The target is protein-ribulosamine 3-kinase from Sordariomycetidae.

Target sequence: MSDYCNTYRIEVRLPDGSSQVFFEKEGSGEEGYGCVQSAWMSENATYEFIPEHVPRPVATGTYKSRPDKHFFLAEFVEMIEDDIPREESYMKALAALHSRSMGKSPTGKFGFPVNTRFGNIEQDNTWSESWEEFWTRQMRDFLDKEDAAHNGEPHEELERLRPLFFEKVLPRYLRPLESDGRSVTPCLIHADLWPGNVKYQSDGETVCVYDACAMWAHNEGACGR

Starting nanobody, numbered sequentially along the chain: QVQLQESGGGLVQAGGSLRLSCAASGSTDDFNIMGWYRQAPGKQRELLASITSYDRKKYADSVKDRFTISRDNAKNTVYLQINSLKPEDTAVYYCNSLNFGYDGPPPDYWGQGTQVTVSS

Folding the sequences together gives this model.
């Protein structure tokens, strides 16, 4: 959950007795705009490829009556709150996302048009041609921002191990993916998949995934957060 | 306070076309979603099409190949072009506006409706 955005369920009762229900995310100022833009861009990207699993995005903008307030609006999907989807069900939705988006990065590279947000942490989605370069930069940036968020008092042993991790461990696991004529093709990933962001829809079978902080990545990158 | 006034209804033969208009008056400078609904006698009111302030549109499956929604923000007017009309399209057609930017539930506004009658 981001400190810069709030979410609301907006129900409007129609004359026929039915309801039209919306999901709204809104935030104020520059940080709120970043949060809202991350949501708008991420949900539109995922909706393009798996519309059966993503609430339909409706609009983004800034309210004129409250000009510091930015919003993202989507249709609301009724979900079963107390039932965690079976692994097979949400893995099928993710496989569909990855397979339908494979090779369709708008630049052919890893990244995203905006920096998306993982909670309060802005992700550096600057486009990169190499998966190792992209992932390594993202991880370093994430760790630096986590240190800053905890007042810069990291555990001494972890700081001593950080150079080993980046200099030895990461190249050992990432470099072979793009060596000896091998390549990694970007696909779109959700990047924030955990039990709070996946639920069954009211049919009890179709999963809904939401609150993505999307990026074009290696499909196994979906499991690294 | 927003007021909506529909126009453009009337009697038309099957296969014909009409252009419905919905003029909005009063203060609404903020984001809204305007929609066209219809209600036949004895039936529930049904959504046909909607359009946001940013021109994003949605259609009911039953009409998406025959109806076109559009808006002119300079005139605060929303249009519904209804083509290839059938007798089952006979109904009172209503315009609605769902207005955002306020605390609490968005206020919704409705026009009085315009009758469309399709003869065979």
């Amino acid at each position: 959950m981001s400190d810069y955005c709030n979410t609301y369920r907006i129900e409007v009762r129609l004359p026929d007795g039915s309801s039209q229900v919306f999901f709204e995310k809104e935030g104020s100022g520059e940080e709120g705009y970043g949060c809202v833009q991350s949501a708008w861009m991420s949900e539109n990207a995922t909706y393009e490829f798996i519309p059966e699993h993503v609430p339909r995005p409706v609009a983004t903008g800034t309210y004129k009556s409250r000009p510091d307030k930015h919003f993202f609006l989507a249709e609301f999907v009724e979900m079963i709150e107390d039932d965690i989807p079976r692994e097979e069900s949400y893995m099928k939705a993710l496989a569909a996302l990855h397979s339908r988006s494979m090779g369709k990065s708008p630049t052919g590279k890893f990244g995203f048009p905006v920096n998306t947000r993982f909670g309060n942490i802005e992700q550096d989605n600057t486009w990169s041609e190499s998966w190792e370069e992209f992932w390594t930069r993202q991880m370093r940036d994430f760790l630096d921002k986590e240190d800053a968020a905890h007042n810069g008092e990291p555990h001494e042993e972890l700081e001593r191990l950080r150079p080993l991790f980046f200099e030895k461990v990461l190249p050992r696991y990432l470099r072979p993916l793009e060596s000896d004529g091998r390549s990694v093709t970007p696909c779109l990933i959700h990047a924030d998949l955990w039990p709070g962001n996946v639920k069954y829809q009211s049919d009890g079978e179709t999963v809904c995934v939401y609150d993505a902080c999307a990026m074009w990545a290696h499909n196994e990158g979906a499991c690294g957060r | 306070q927003v007021q909506l006034q529909e126009s453009g209804g009337g009697l038309v033969q099957a296969g014909g076309s009409l252009r419905l208009s919905c003029a909005a008056s009063g203060s609404t400078d903020d984001f809204n979603i305007m929609g066209w609904y219809r209600q036949a006698p004895g039936k529930q009111r049904e959504l046909l099409a909607s359009i946001t302030s940013y021109d994003r549109k949605k259609y009911a499956d039953s009409v998406k190949d025959r109806f076109t929604i559009s808006r002119d923000n300079a005139k605060n007017t929303v249009y519904l072009q209804i083509n290839s009309l059938k007798p089952e399209d006979t109904a009172v057609y209503y315009c609605n506006s769902l207005n955002f930017g306020y605390d609490g539930p968005p206020p919704d506004y409705w026009g009085q409706g315009t009758q469309v009658t399709v003869s065979s």

All structures and binding changes here come from computation, not from experiment.

## Round 1: Thr52 and Tyr102

Thr52→Tyr in CDR2 comes with Tyr102→Arg in CDR3; the old residues graze the target's Val58 and Arg66, respectively. The variant is much less likely to bind, by the model, and has no reliable pose. Tyrosine may crowd position 52, or arginine may repel the target's Arg66.

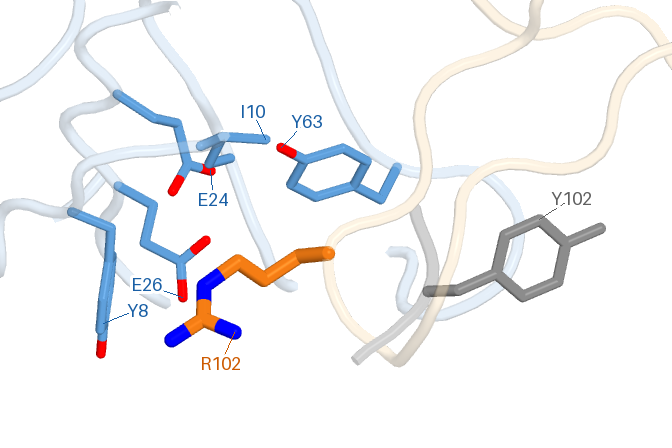
Tyr102→Arg near the target's Glu24, Glu26 and Tyr63, with the old side chain gray, the new one orange and target residues blue. Here and below, any dashes link polar atoms that lie close in one sampled model; only those that persist from model to model count as bonds in the text.

## Round 2: Tyr54 and Tyr102

The starting design takes Tyr54→Ser and Tyr102→Phe. Tyr54 rests against the target's Gly61, while Tyr102 brushes its Arg66. These swaps are predicted to impair binding. No placement is trustworthy, so blaming the lost ring at 54 or the lost hydroxyl at 102 would be guesswork.

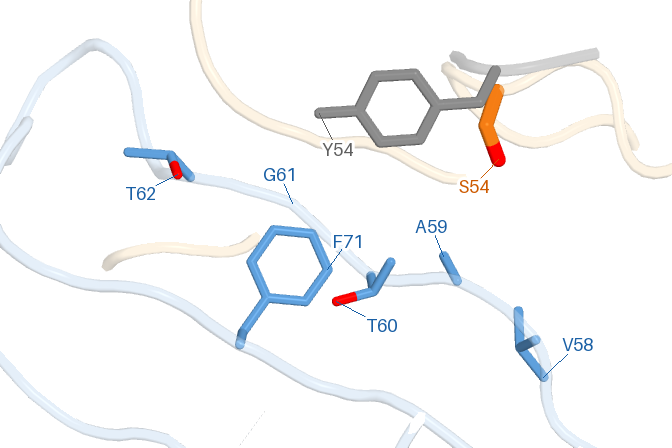
Tyr54→Ser beside the target's Ala59, Thr60 and Gly61.

## Round 3: Arg56 and Asp108

Arg56→Ile in CDR2 accompanies Asp108→Gln in CDR3. The binder's Arg56 lies against target Val58 and hydrogen-bonds to target Pro57's backbone, but sits near the target's own Arg56. Asp108 skims target Arg13.

The pair is predicted to improve binding and becomes the running best. Ile56 makes only light contact, while Gln108 meets target Val12 and hydrogen-bonds to target Arg13's backbone. Relieved charge repulsion and the new bond could both contribute.

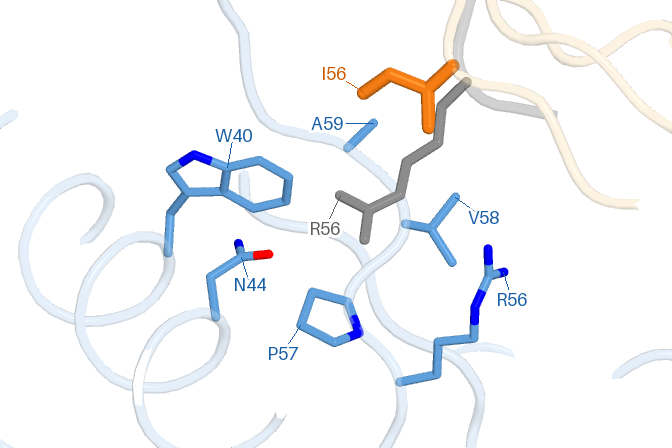
Arg56→Ile among the target's Trp40, Arg56 and Val58.

## Round 4: Asp30 and Asp103

Next come Asp30→Phe in CDR1 and Asp103→Gly in CDR3. Asp30 leans on the target's Tyr63 and Lys64 and hydrogen-bonds to its Lys64 and Ser65; Asp103 now only grazes target Arg66.

Predicted binding hardly changes, so the running best stays. Phe30 finds no lasting partner, and Gly103 brushes target Tyr63. The pose shifts, and new contacts by the binder's Phe31, Ile33 and Ser50 may offset the losses.

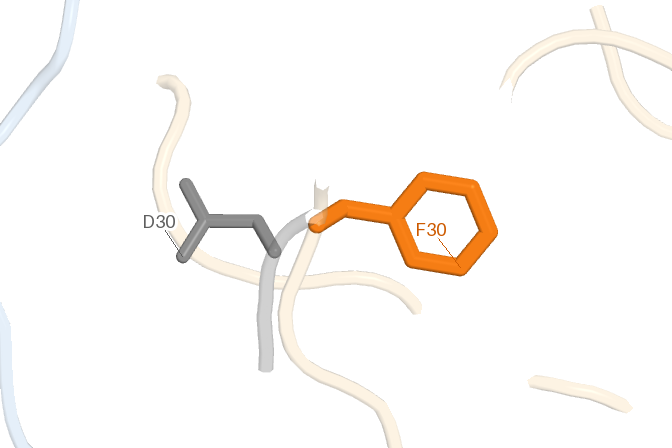
Asp30→Phe, with the old binder overlaid on the new pose and no target residue near enough to draw.

## Round 5: Asp30 and Gly101

Asp30→Asn alters that same network and is paired with Gly101→Val in CDR3, where the backbone hydrogen-bonds to the target's Ser65 and Arg66. By the model, this variant is less likely to bind. Asn30 bonds to target Thr62's backbone instead, and Val101 loses glycine's bonds. Branched valine may not suit the backbone shape needed here, though both swaps disturb the hold on one target loop.

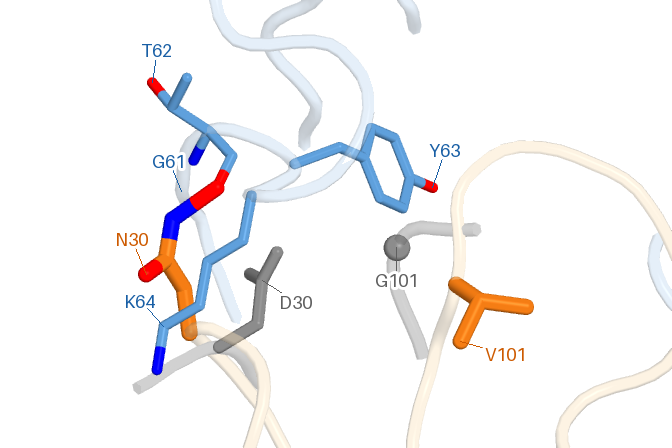
Asp30→Asn and Gly101→Val near the target's Thr62, Tyr63 and Lys64, with the old binder overlaid on the new pose.

## Round 6: Tyr54 and Lys57

CDR2 receives Tyr54→Leu and Lys57→Thr. Tyr54 contacts the target's Gly61, and Lys57 lightly touches its Arg56. The result is more likely to bind, by the model, and is carried forward.

In a shifted pose, Leu54 meets target Trp40, and the binder's Ser50 and Thr52 engage target Arg56, which Thr57 only grazes. Hydrophobic packing and one less positive charge plausibly outweigh contacts lost by the binder's Asp30.

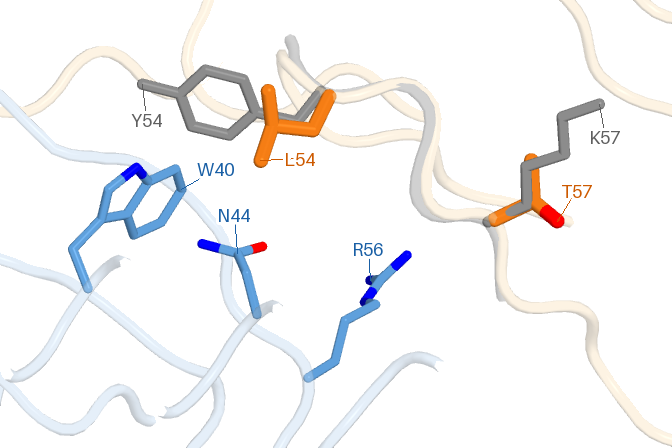
Tyr54→Leu and Lys57→Thr by the target's Trp40 and Arg56, with the old binder overlaid on the new pose.

## Round 7: Thr57 and Phe100

Thr57→Ser trims a marginal contact with target Arg56, while Phe100→Tyr changes a CDR3 ring nestled against the target's Phe22, Phe71 and Leu73. The swaps are predicted to impair binding severely. No dependable pose emerges. A hydroxyl forced into that nonpolar patch is the likelier culprit, but it is not tested alone.

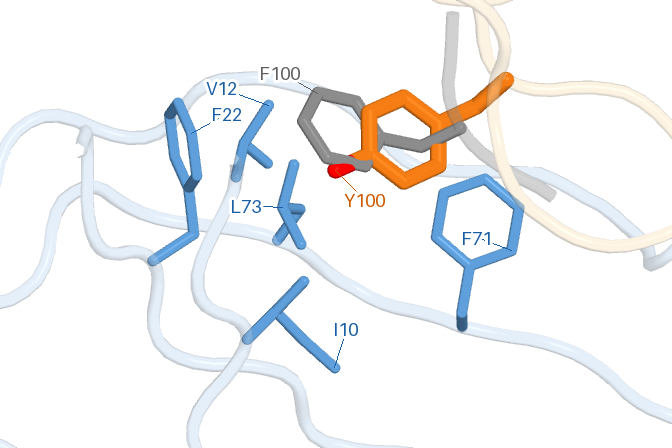
Phe100→Tyr among the target's Phe22, Phe71 and Leu73, with the variant overlaid on the earlier pose.

## Round 8: Phe31 and Ser50

Phe31→Ile in CDR1 joins Ser50→Asp in CDR2. Phe31 has no consistent partner by now, whereas Ser50 hydrogen-bonds to the target's Arg56. Together they are predicted to improve binding, giving a new running best. Ile31 also lacks a steady contact, but Asp50 forms a salt bridge with that arginine, making charge pairing the natural explanation.

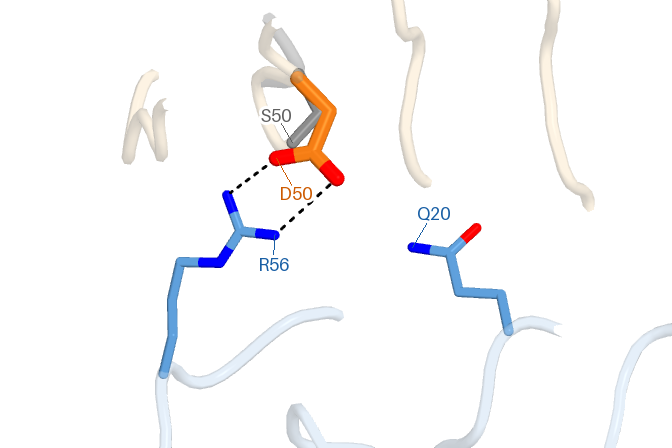
Ser50→Asp beside the target's Gln20 and Arg56.

## Round 9: Asp50 and Gln108

Asp50→Ser and Gln108→Asp restore starting residues where the binder has a salt bridge to target Arg56 and a hydrogen bond to target Arg13's backbone. The model finds this variant far less likely to bind. Ser50 offers only a hydrogen bond, and Asp108 merely skims the target's Leu14 and Pro15. Both losses probably count.

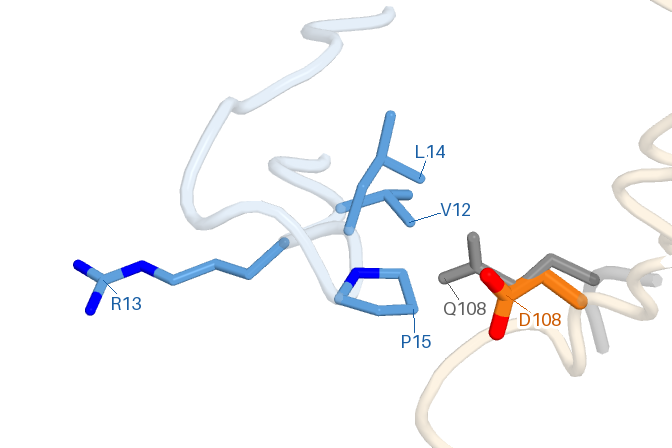
Gln108→Asp near the target's Arg13, Leu14 and Pro15.

## Round 10: Lys58 and Gln108

Gln108→Asp, at the bond to target Arg13, now comes with Lys58→Arg in CDR2. Lys58 lies against the target's Arg56 and forms a salt bridge with its Glu75. The combination is predicted to impair binding sharply.

Arg58 keeps the bridge but brings its charge near target Arg56, and Asp108 again loses the backbone bond. This repeat suggests that glutamine's amide matters: unlike a carboxylate, it can donate a hydrogen bond.

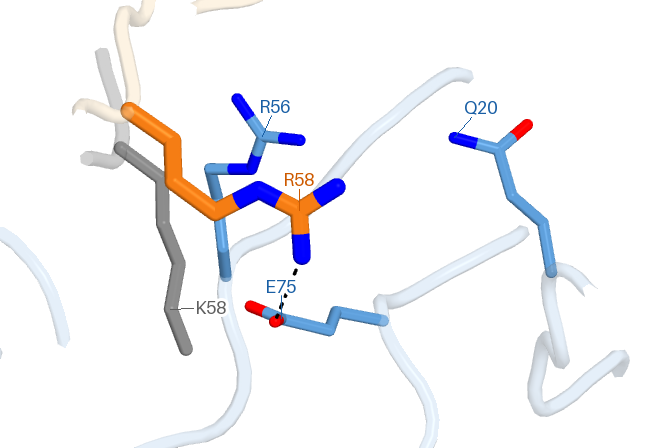
Lys58→Arg with the target's Arg56 and Glu75.

## Round 11: Asp103 and Pro106

CDR3 takes Asp103→Glu and Pro106→Ala. Asp103 hydrogen-bonds to the target's Ser65, and Pro106 sits against its Ile10 and Val12. The variant is less likely to bind, by the model. Glu103 gains salt bridges to target Arg66 and Lys69, yet Ala106 has no steady contact. Losing proline's packing and rigidity may cost more than the bridges return.

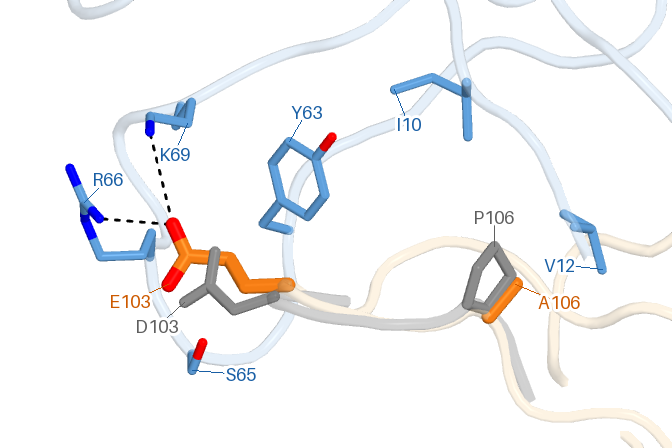
Asp103→Glu and Pro106→Ala with the target's Ile10, Val12, Arg66 and Lys69.

## Round 12: Tyr102 and Gln108

Tyr102→Trp enlarges a ring resting on target Lys64, and Gln108→Pro replaces the partner of target Arg13. The pair is predicted to impair binding greatly, leaving no credible pose. Proline cannot donate a hydrogen bond and may distort CDR3, although tryptophan's bulk could also be responsible.

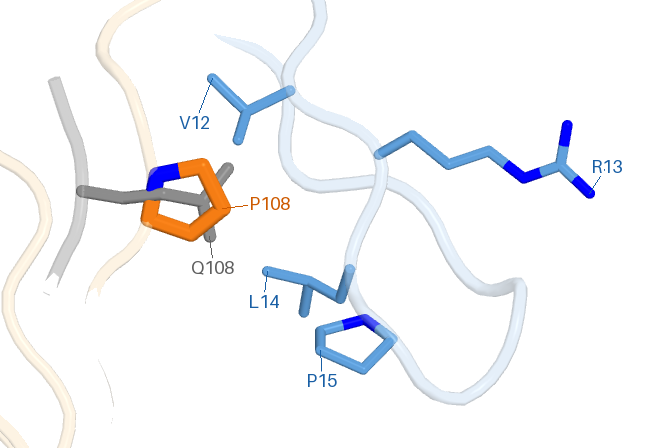
Gln108→Pro beside the target's Val12, Arg13 and Leu14.

## Round 13: Leu54 and Thr57

Leu54→Tyr is combined with Thr57→Asp. Leu54 contacts the target's Trp40, and Thr57 grazes its Arg56. By the model, this design is more likely to bind, and it becomes the running best.

Tyr54 keeps the Trp40 contact and adds a hydrogen bond to target Thr60's backbone, so one residue can pack differently as the pose and its neighbours change. Asp57 forms no salt bridge, though its charge may complement the nearby arginine.

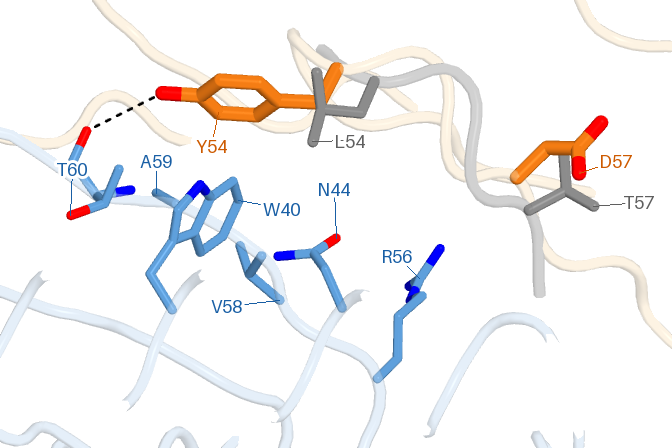
Leu54→Tyr and Thr57→Asp near the target's Trp40, Arg56 and Thr60.

## Round 14: Ile33 and Asp103

Ile33→Met in CDR1 accompanies Asp103→Asn. Ile33 brushes the target's Gln20 and Arg56; Asp103 bonds to target Ser65 and has a salt bridge with target Arg66. The swaps are predicted to impair binding heavily.

The nanobody docks differently, with Met33 on target Tyr47 and Asn103 grazing target Tyr33. The lost bridge may contribute, but glycine at 103 is tolerated in round 4, when that bridge is absent.

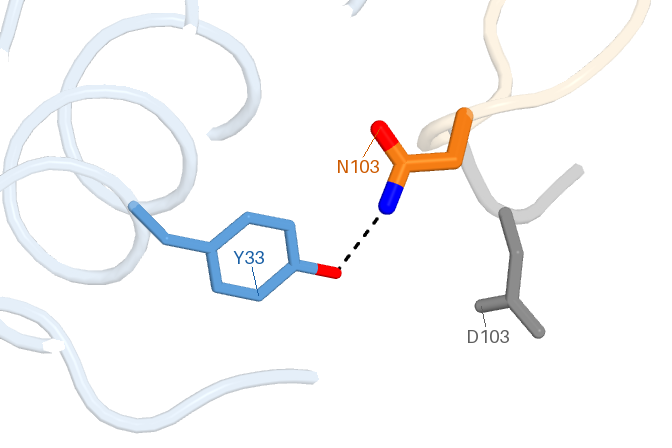
Asp103→Asn near the target's Tyr33, with the old binder overlaid on the new pose.

## Round 15: Tyr54 and Pro106

Tyr54→His and Pro106→Ala change the residues engaging the target's Trp40 and Thr60, and its Ile10 and Val12, respectively. This variant is less likely to bind, by the model. His54 preserves tyrosine's contacts, whereas Ala106 only skims Val12 and other CDR3 contacts fall away. As in round 11, suspicion falls on losing proline.

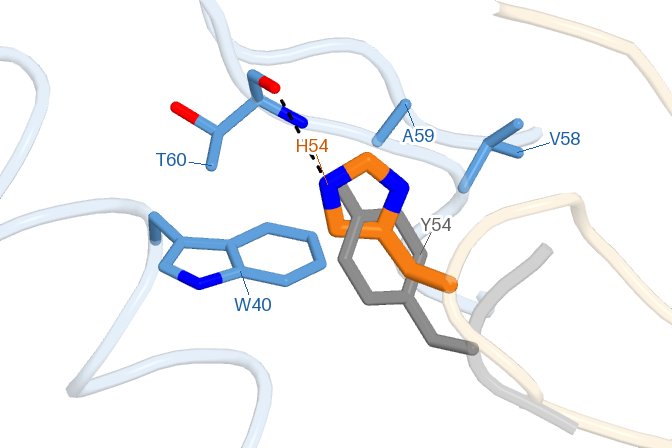
Tyr54→His beside the target's Trp40, Ala59 and Thr60.

## Round 16: Phe100 and Tyr102

Phe100→Ala comes with Tyr102→Leu. Phe100 sits among the target's Phe22, Val58, Ala59, Phe71 and Leu73, and Tyr102 rests on its Lys64. Predicted binding is about the same, and the running best stands.

The pose is different: Ala100 meets target Trp40 and Asn44, and Leu102 meets target Gln37, Trp40 and Met41. This alternative docking may compensate, so it does not show that the original site can do without phenylalanine.

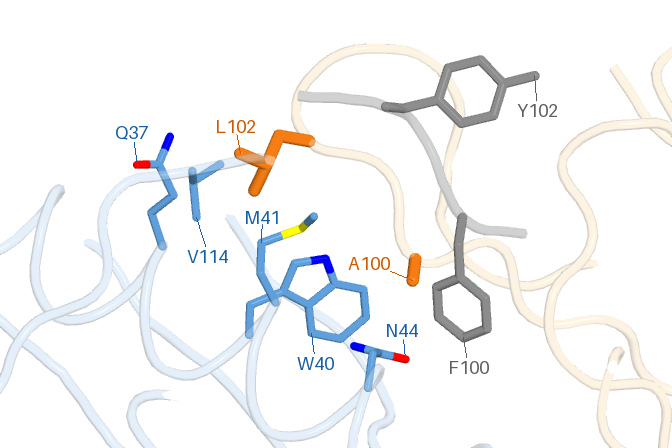
Phe100→Ala and Tyr102→Leu by the target's Gln37, Trp40, Met41 and Asn44, with the old binder overlaid on the new pose.

## The final design

The overall best comes from round 13 and carries Phe31→Ile, Ser50→Asp, Arg56→Ile, Lys57→Asp and Asp108→Gln. It is far more likely to bind than the start, by the model, and its interface is confidently predicted.

Final sequence: QVQLQESGGGLVQAGGSLRLSCAASGSTDDINIMGWYRQAPGKQRELLADITSYDIDKYADSVKDRFTISRDNAKNTVYLQINSLKPEDTAVYYCNSLNFGYDGPPPQYWGQGTQVTVSS

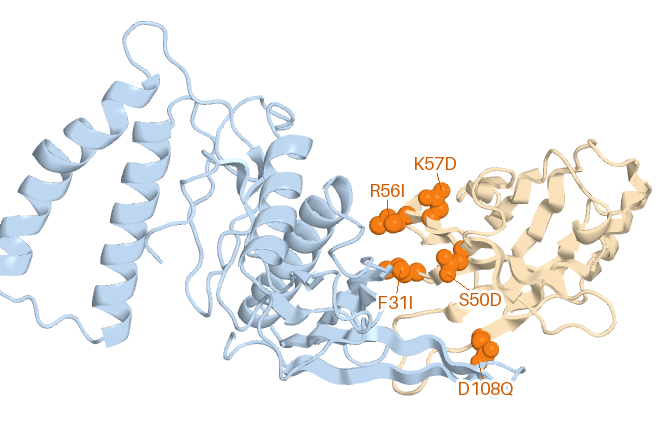
The final complex, with the target pale blue, the binder pale orange and side chains differing from the start as orange spheres.

## What the target wants

Because every swap comes paired, single-residue preferences remain inferences. Around the target's Arg56, the predictions favor acidic or neutral CDR2 residues: Asp50 for a salt bridge, hydrophobic Ile56 and Asp57 nearby. The binder's Lys58 is the exception, pairing with target Glu75. Binder position 54 suits a side chain that packs against target Trp40, such as tyrosine, which also reaches target Thr60's backbone.

In CDR3, they favor nonpolar Phe100 in the patch around target Phe22, Phe71 and Leu73, Pro106 against target Ile10 and Val12, and Gln108 bonding to target Arg13's backbone. The binder's Asp30, Gly101, Tyr102 and Asp103 hold the target loop from Lys64 to Arg66.

The predictions argue against extra positive charge near target Arg56 and, in the binder, against tyrosine at 100, valine at 101, alanine at 106, and aspartate or proline at 108.